# Fitting a nanobody to the surface of YbeY

We begin with a nanobody of 122 residues that has no reliably predicted way of sitting on its target, the endoribonuclease YbeY from Actinomycetota. Nothing here has been assayed: every structure and every effect on binding is a model's prediction.

Here is the target: MIDVEVDNRSGVAVDAAAAVALARRVLAEEGIEQAELGIAFVGPDEIRALKAEHLGVDEATDVLSFPIDGRDELPEGVPRALGDVVVCPQVVGDEWRWPLVHGLLHLLGYGHGREMESRERALLGMTA

And here is the starting binder: EVQLVESGGRLVRTGGSLRLSCAASGRTDSILREGWFRQAPGKEREVVAAIYTIVPVTWHADFVKGRFTISRDNAKNTVYLQMNSLKPEDTAVYYCAARTYDYRTEIMSEYWGQGTQVTVSS

Co-folded model of the target and the binder:
Amino acid sequence: MIDVEVDNRSGVAVDAAAAVALARRVLAEEGIEQAELGIAFVGPDEIRALKAEHLGVDEATDVLSFPIDGRDELPEGVPRALGDVVVCPQVVGDEWRWPLVHGLLHLLGYGHGREMESRERALLGMTA
Amino acid sequence: EVQLVESGGRLVRTGGSLRLSCAASGRTDSILREGWFRQAPGKEREVVAAIYTIVPVTWHADFVKGRFTISRDNAKNTVYLQMNSLKPEDTAVYYCAARTYDYRTEIMSEYWGQGTQVTVSS
């Protein structure tokens, strides 16, 4: 069972149901059957502060990922917490799907490179 | 580089209540998940409850649901475990743990406190 928690702190309306549906589909295509994750929508000041705090770079960005368990082996009975994806709707606008897929793949352990780019294209082509 | 110090464990009677505290210090801004674990003599360590930072949700194991509540005081960097309706099977050493992520090195780390003993008498 995939348990997705959405926390919209951005001050603008977001399609949370569509974000949850996309996250579930990405995880299913990636072979994840049971996990928990969070999706936070935050304003530009908050995402800038998070980036500065965690990366030491004071700049706005479209997405940040905070991985926790990934695909690591876990003790029996412990729920898999993939982590959180933080998206700034004011930066991404209507095209929030790409940053969300990108962030989810980071939670699953993908690094930047051709494999990740290939997965992004495949997953986003399936959202039509 | 996170230090965790538990406190509050003691002897209580069945049906009693107890509040555990876990004070965090050091690089606490790197913490993504804090949790309470317990280990009874001769048993494996098991997760009791967790609290998350970025999307601030809580989780409780089924065997404590309705009896234990995890909470956090961000100003004090302290996580609590309120334990009610205690039973003898709750007797264990309770540990606080924090899972951290260093964005610069991409290293995940886990830090543990020393543990605090909870004993529930009949």

Residues are numbered sequentially along each chain, not by an antibody scheme. A script chooses the mutations, always in the binder, and applies them to the best design so far, which we call the template.

## The CDR1 and CDR3 loops

We first examine binding for p.Asp29Thr, and the predicted result is rough parity with the template. In CDR1, the new threonine rests against target Glu53 and makes a backbone hydrogen bond to target His54. These contacts bring no clear advantage, so we keep the starting design.

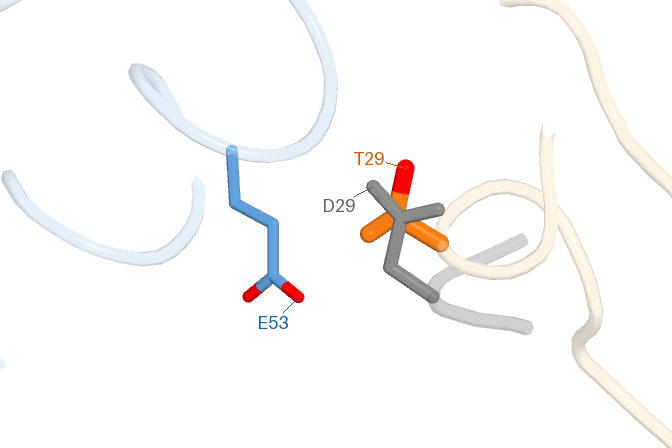
Here is p.Asp29Thr beside target Glu53, with the old side chain gray, the new one orange and the target blue. The close-ups each come from a single predicted structure, whose polar contacts are dashed; a bond that most other predictions lack is treated as absent in the text.

Versus the template, p.Tyr103Met is predicted to bind far better. Where the tyrosine design has no dependable placement, this CDR3 methionine settles between His54 and Leu55 on a target helix and Leu64 and Phe66 on a target strand. A flexible, nonpolar chain plausibly suits this largely hydrophobic hollow. This variant becomes the template.

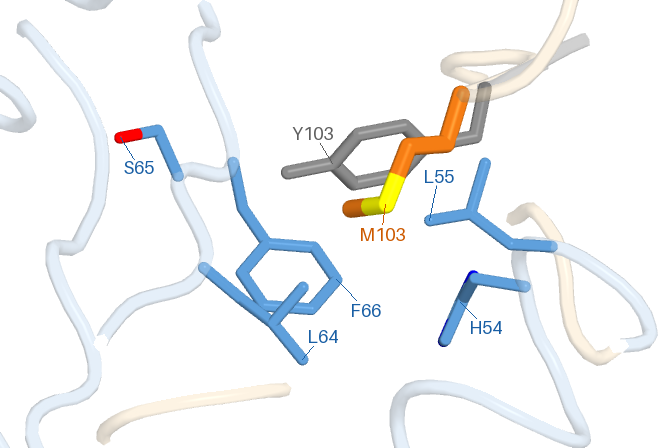
We see p.Tyr103Met among target His54, Leu55, Leu64, Ser65 and Phe66.

## Around the target's strand and adjoining loop

For the variant combining p.Leu32Ile and p.Tyr101Asp, predicted affinity falls sharply. In the template, binder Leu32 lies against target Phe66 and Ile68, and binder Tyr101 against target Pro67. The variant cannot be placed with confidence. Either altered branching or a new charge could disturb this nonpolar patch, and we cannot separate the two.

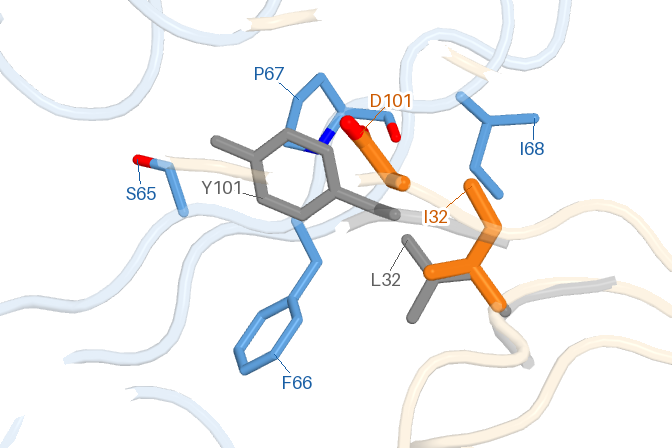
The p.Leu32Ile and p.Tyr101Asp variant is laid onto the earlier design's pose, beside target Phe66, Pro67 and Ile68.

The p.Met103Asn variant loses a great deal of computed affinity. Methionine's contacts with target His54, Leu55, Leu64 and Phe66 give way to an uncertain placement. Asparagine is shorter and polar, and its amide would probably shed water here without finding good hydrogen-bond partners.

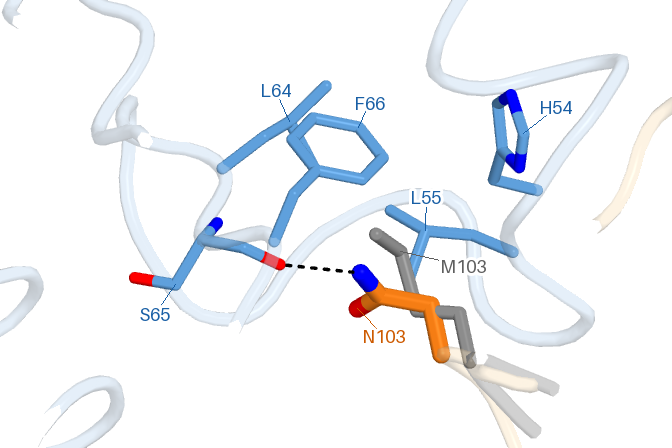
This view shows p.Met103Asn with target His54, Leu55, Leu64 and Phe66.

Against the template, p.Arg33Trp loses heavily on predicted affinity. The CDR1 arginine leans on Ile68 and forms a salt bridge with Asp69, both in a target loop. With tryptophan, no convincing arrangement emerges. The ring cannot replace the charge pairing, and its bulk may also be hard to accommodate.

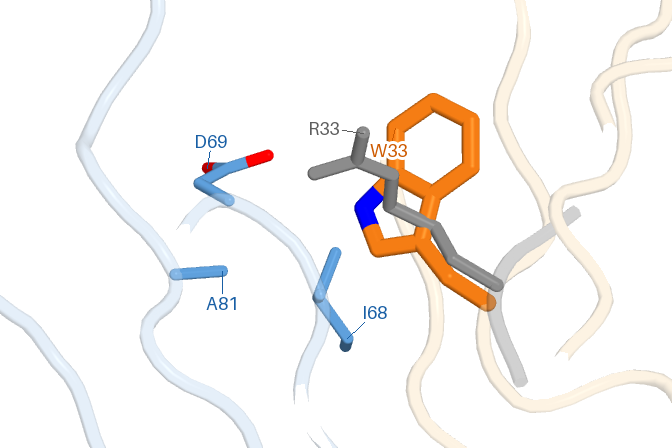
Target Ile68, Asp69 and Ala81 appear around p.Arg33Trp.

With p.Met103Thr and p.Glu106Tyr together, the modelled complex seems far more loosely bound. In the template, binder Met103 fills its hollow, while binder Glu106 only grazes target His106. The variant has no settled position. Losing methionine is the likelier cause, given the asparagine result, but neither mutation is tested alone.

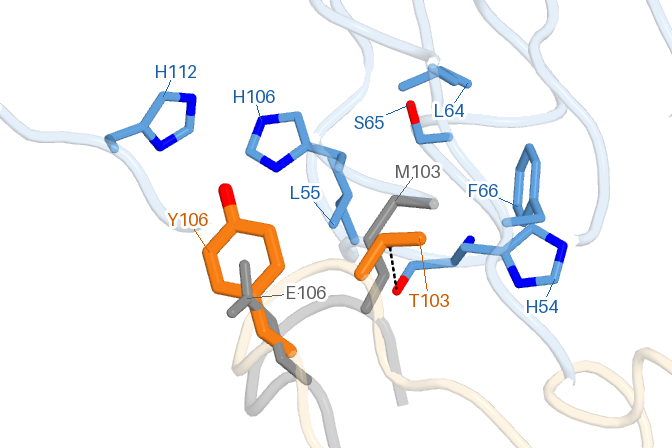
Here are p.Met103Thr and p.Glu106Tyr with target His54, Leu55, Leu64, Phe66, His106 and His112.

When we examine binding for p.Ile54Leu, the prediction is a large loss relative to the template. This CDR2 isoleucine sits against target Phe66 and Asp84, whereas leucine leaves the binder's placement in doubt. The two side chains have the same size and similar chemistry, which suggests that the position of the branch matters.

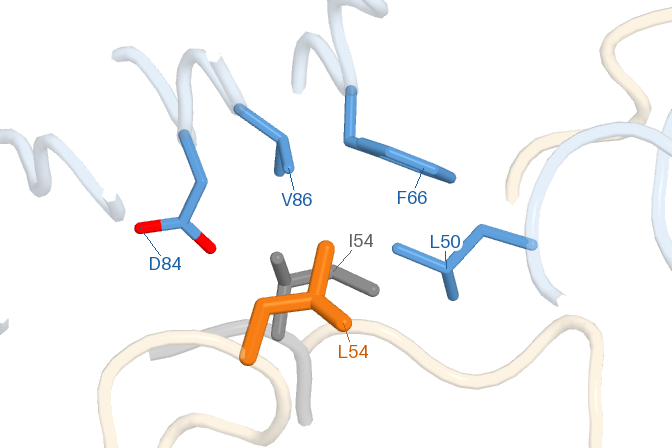
We see p.Ile54Leu near target Leu50, Phe66, Asp84 and Val86.

Compared with the template, p.Tyr101Asn is expected to bind worse. The ring's packing against target Pro67 is exchanged for a hydrogen bond to that proline's backbone. Nearby, binder Met103 trades target Leu64 for Pro67, and binder Met108 loses its own contact with that proline. The hydrogen bond apparently does not repay the disturbed packing.

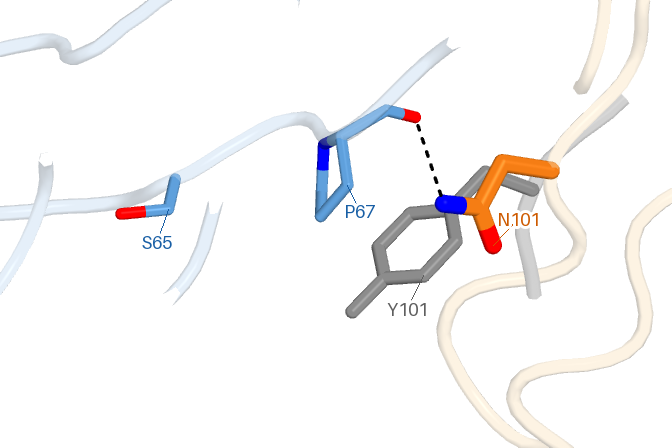
This view shows p.Tyr101Asn beside target Ser65 and Pro67.

The p.Met108Glu variant's predicted affinity decreases. The CDR3 methionine covers target Pro67 and Ile68, while glutamate brings a negative charge close to target Asp72. Elsewhere, binder Ile54 gains a backbone hydrogen bond to target Arg9, and binder Val55 meets target Asp7. Repulsion and lost packing seem to outweigh those additions.

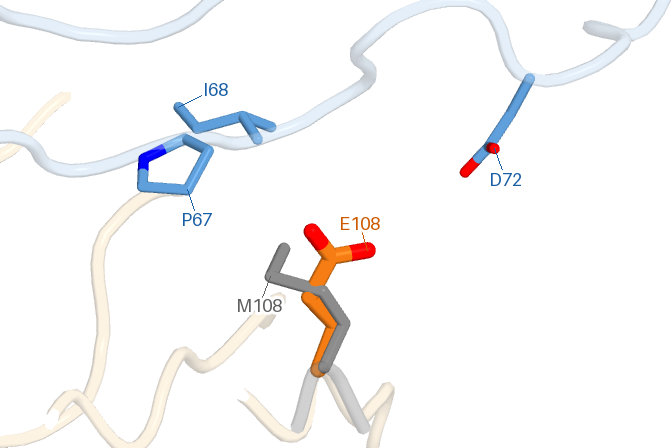
Target Pro67, Ile68 and Asp72 appear around p.Met108Glu.

## The target's helix and neighboring surfaces

The variant carrying p.Asp29Phe and p.Arg99Lys gains predicted affinity. In this template, binder Asp29 presses against target Glu53, acid beside acid. Phenylalanine removes that repulsion and lies against both Glu53 and His54 of the target helix.

In CDR3, binder Arg99 has a salt bridge to target Asp72 and a hydrogen bond to the backbone of target Ile68. Lysine gives these up, still touches Ile68, and pairs with target Asp69. Either mutation could explain the gain, and both enter the template.

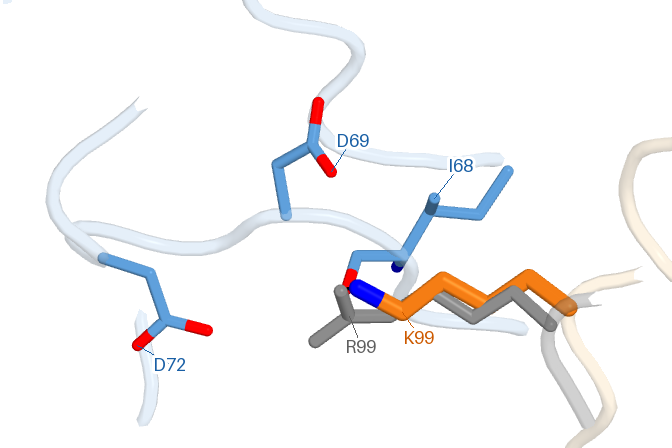
Here is p.Arg99Lys with target Ile68, Asp69 and Asp72.

Against this new template, p.Arg104Tyr loses on computed affinity. Arginine and tyrosine both rest on target Leu55, so the contacts do not explain the difference. We keep arginine at this CDR3 position.

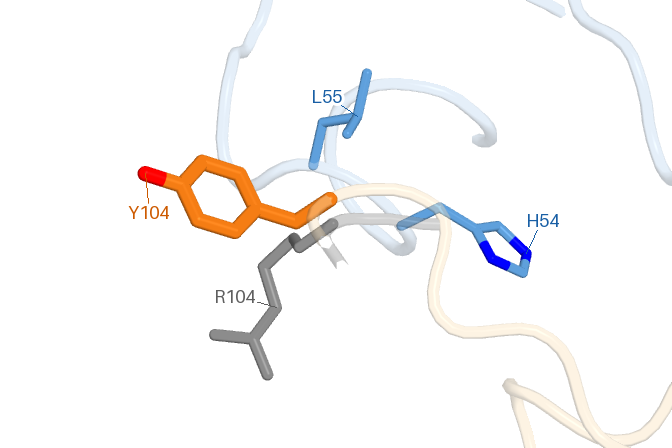
We see p.Arg104Tyr beside target His54 and Leu55.

With p.Tyr101Leu, the modelled complex seems much more loosely bound. Tyrosine here spans target Phe66 and Pro67, but leucine reaches only the proline, and binder Met103 again loses target Leu64. Since polar asparagine and nonpolar leucine share that side effect, the ring may help hold CDR3 in shape as well as touch the target.

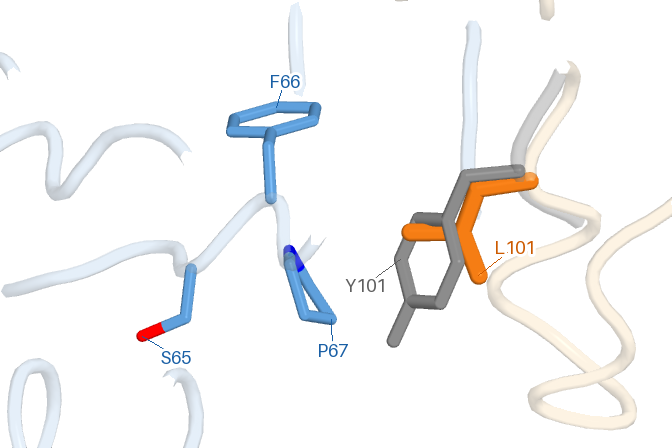
This view shows p.Tyr101Leu with target Ser65, Phe66 and Pro67.

We next examine binding for p.Ile54Met, and the computed result is a large loss. Methionine keeps isoleucine's backbone hydrogen bond to target Arg9 and its packing against target Phe66 and Asp84, and even reaches target Leu50. The contacts alone do not account for the loss. As with leucine, we may be seeing a need for isoleucine's branch close to the backbone.

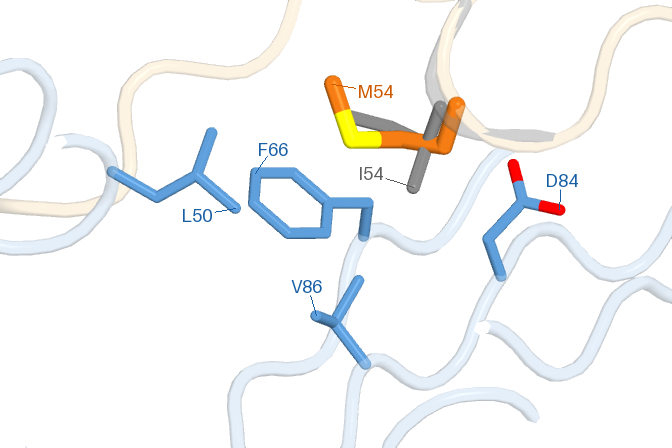
Target Leu50, Phe66, Asp84 and Val86 appear around p.Ile54Met.

Versus the template, p.Met103Phe is predicted to bind far worse. The ring keeps target His54, Leu55 and Phe66, but touches Ser65 in place of Leu64. Together with the starting tyrosine, this suggests that a rigid aromatic group cannot follow the hollow as methionine does.

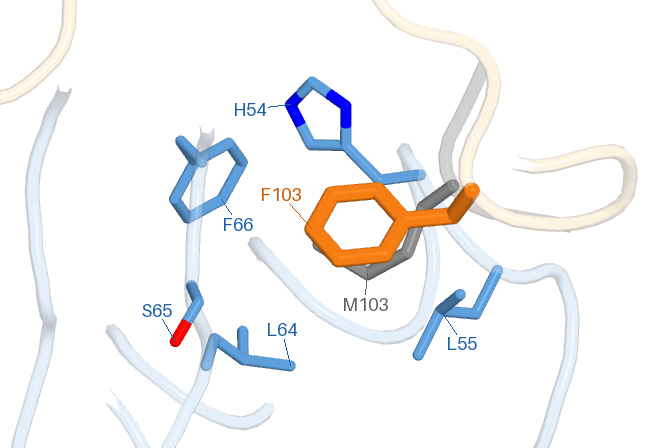
Here is p.Met103Phe among target His54, Leu55, Leu64, Ser65 and Phe66.

The p.Trp59Tyr variant's predicted affinity is roughly maintained. Both rings lie against Pro79 in a target loop, so this CDR2 position seems content with either aromatic face. The template keeps tryptophan.

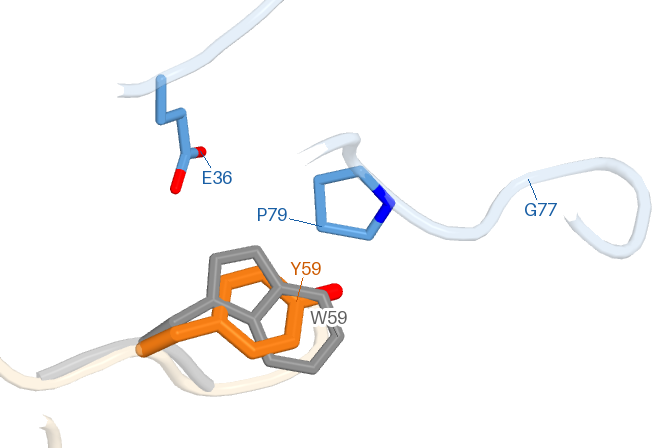
We see p.Trp59Tyr near target Glu36, Gly77 and Pro79.

The p.Met103Val variant loses much of its computed affinity. Valine still touches target His54, Leu55 and Phe66, but misses Leu64. It is nonpolar yet probably too short, so hydrophobic character alone does not appear to satisfy this site.

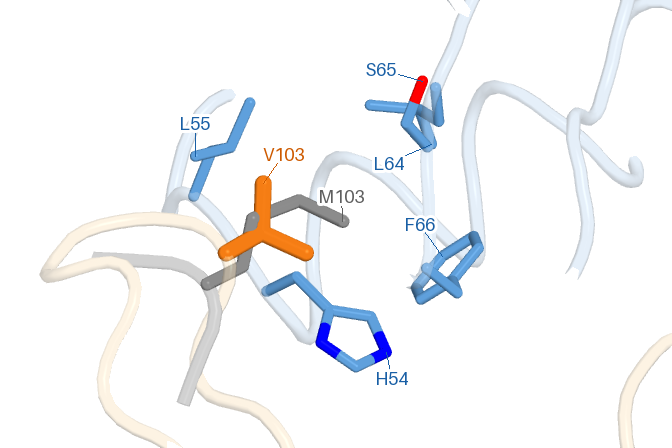
This view shows p.Met103Val with target His54, Leu55, Leu64 and Phe66.

## CDR2 and the target's strands

Against the template, p.Val57Arg wins on predicted affinity. Valine rests against target Glu5, whereas arginine lies along target Glu36 and forms salt bridges with it and with target Asp84. Binder Val55 also gains a backbone hydrogen bond to that aspartate. A long, positive side chain seems well matched to this acidic patch, and the variant becomes the template.

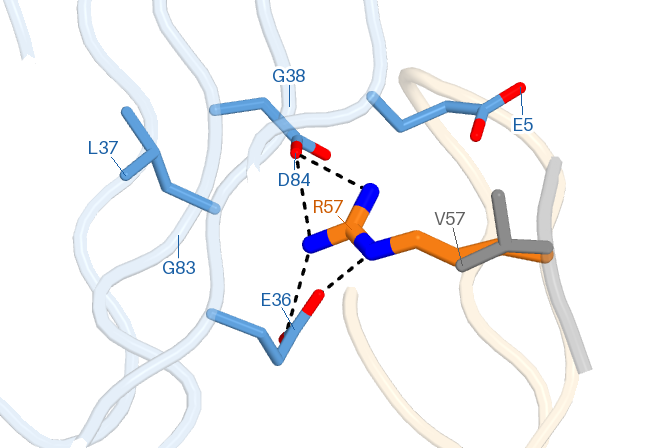
Target Glu5, Glu36 and Asp84 appear around p.Val57Arg.

With p.Arg57Leu, the modelled complex seems more loosely bound. Leucine touches target Glu5, as valine does. The salt bridges to target Glu36 and Asp84 disappear, along with binder Val55's backbone hydrogen bond. This reversal supports the inference that charge and reach matter here, and arginine stays.

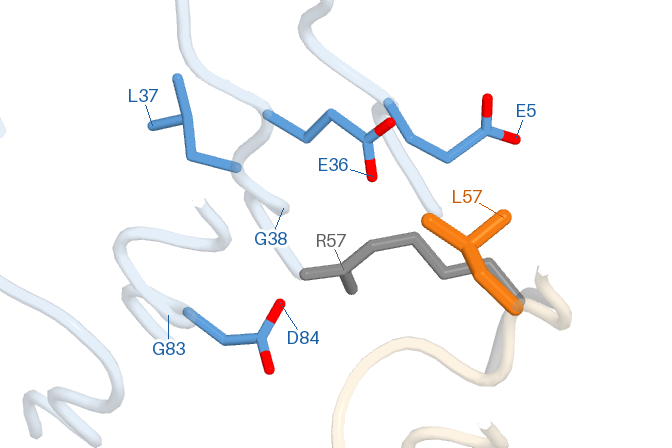
Here is p.Arg57Leu with target Glu5, Glu36 and Asp84.

## The interface as a whole

The best design of the series carries p.Asp29Phe, p.Val57Arg, p.Arg99Lys and p.Tyr103Met. It is predicted to bind far better than the start, and its interface is modelled with confidence.

Its sequence is: EVQLVESGGRLVRTGGSLRLSCAASGRTFSILREGWFRQAPGKEREVVAAIYTIVPRTWHADFVKGRFTISRDNAKNTVYLQMNSLKPEDTAVYYCAAKTYDMRTEIMSEYWGQGTQVTVSS

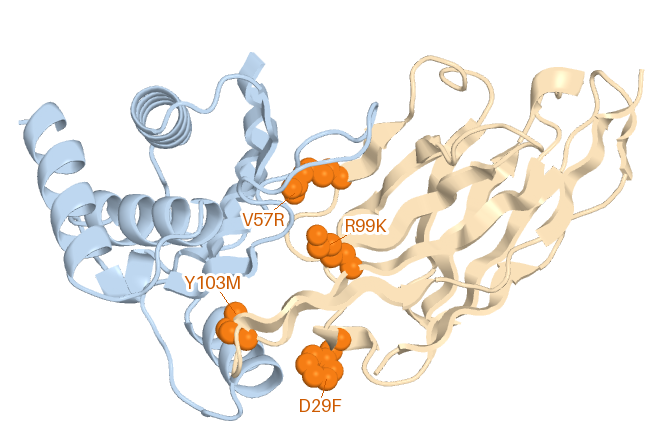
The whole final complex shows the target in pale blue and the binder in pale orange, with side chains that differ from the start as orange spheres.

So what does this target want? Above all, the predictions favor methionine at binder position 103, long and flexible enough to reach target Leu64 between helix and strand. Around target Phe66, they favor tyrosine at binder position 101 and isoleucine at 54. Binder Leu32 and Met108 extend the nonpolar cover over target Phe66, Pro67 and Ile68, and either tryptophan or tyrosine at binder position 59 serves against target Pro79.

Around that core, the predictions favor positive charge facing the target's acids: binder Arg57 for target Glu36 and Asp84, and binder Arg33 for target Asp69. Binder Phe29 and Lys99 are favored as a pair, and arginine is preferred to tyrosine at binder position 104 for reasons we cannot see.

They argue against putting an acid near target Asp72, short polar groups on the nonpolar patch, or a ring or short branch at binder position 103. Even a swap as mild as isoleucine to leucine can carry a large predicted cost, so on this surface we should match shape as carefully as chemistry.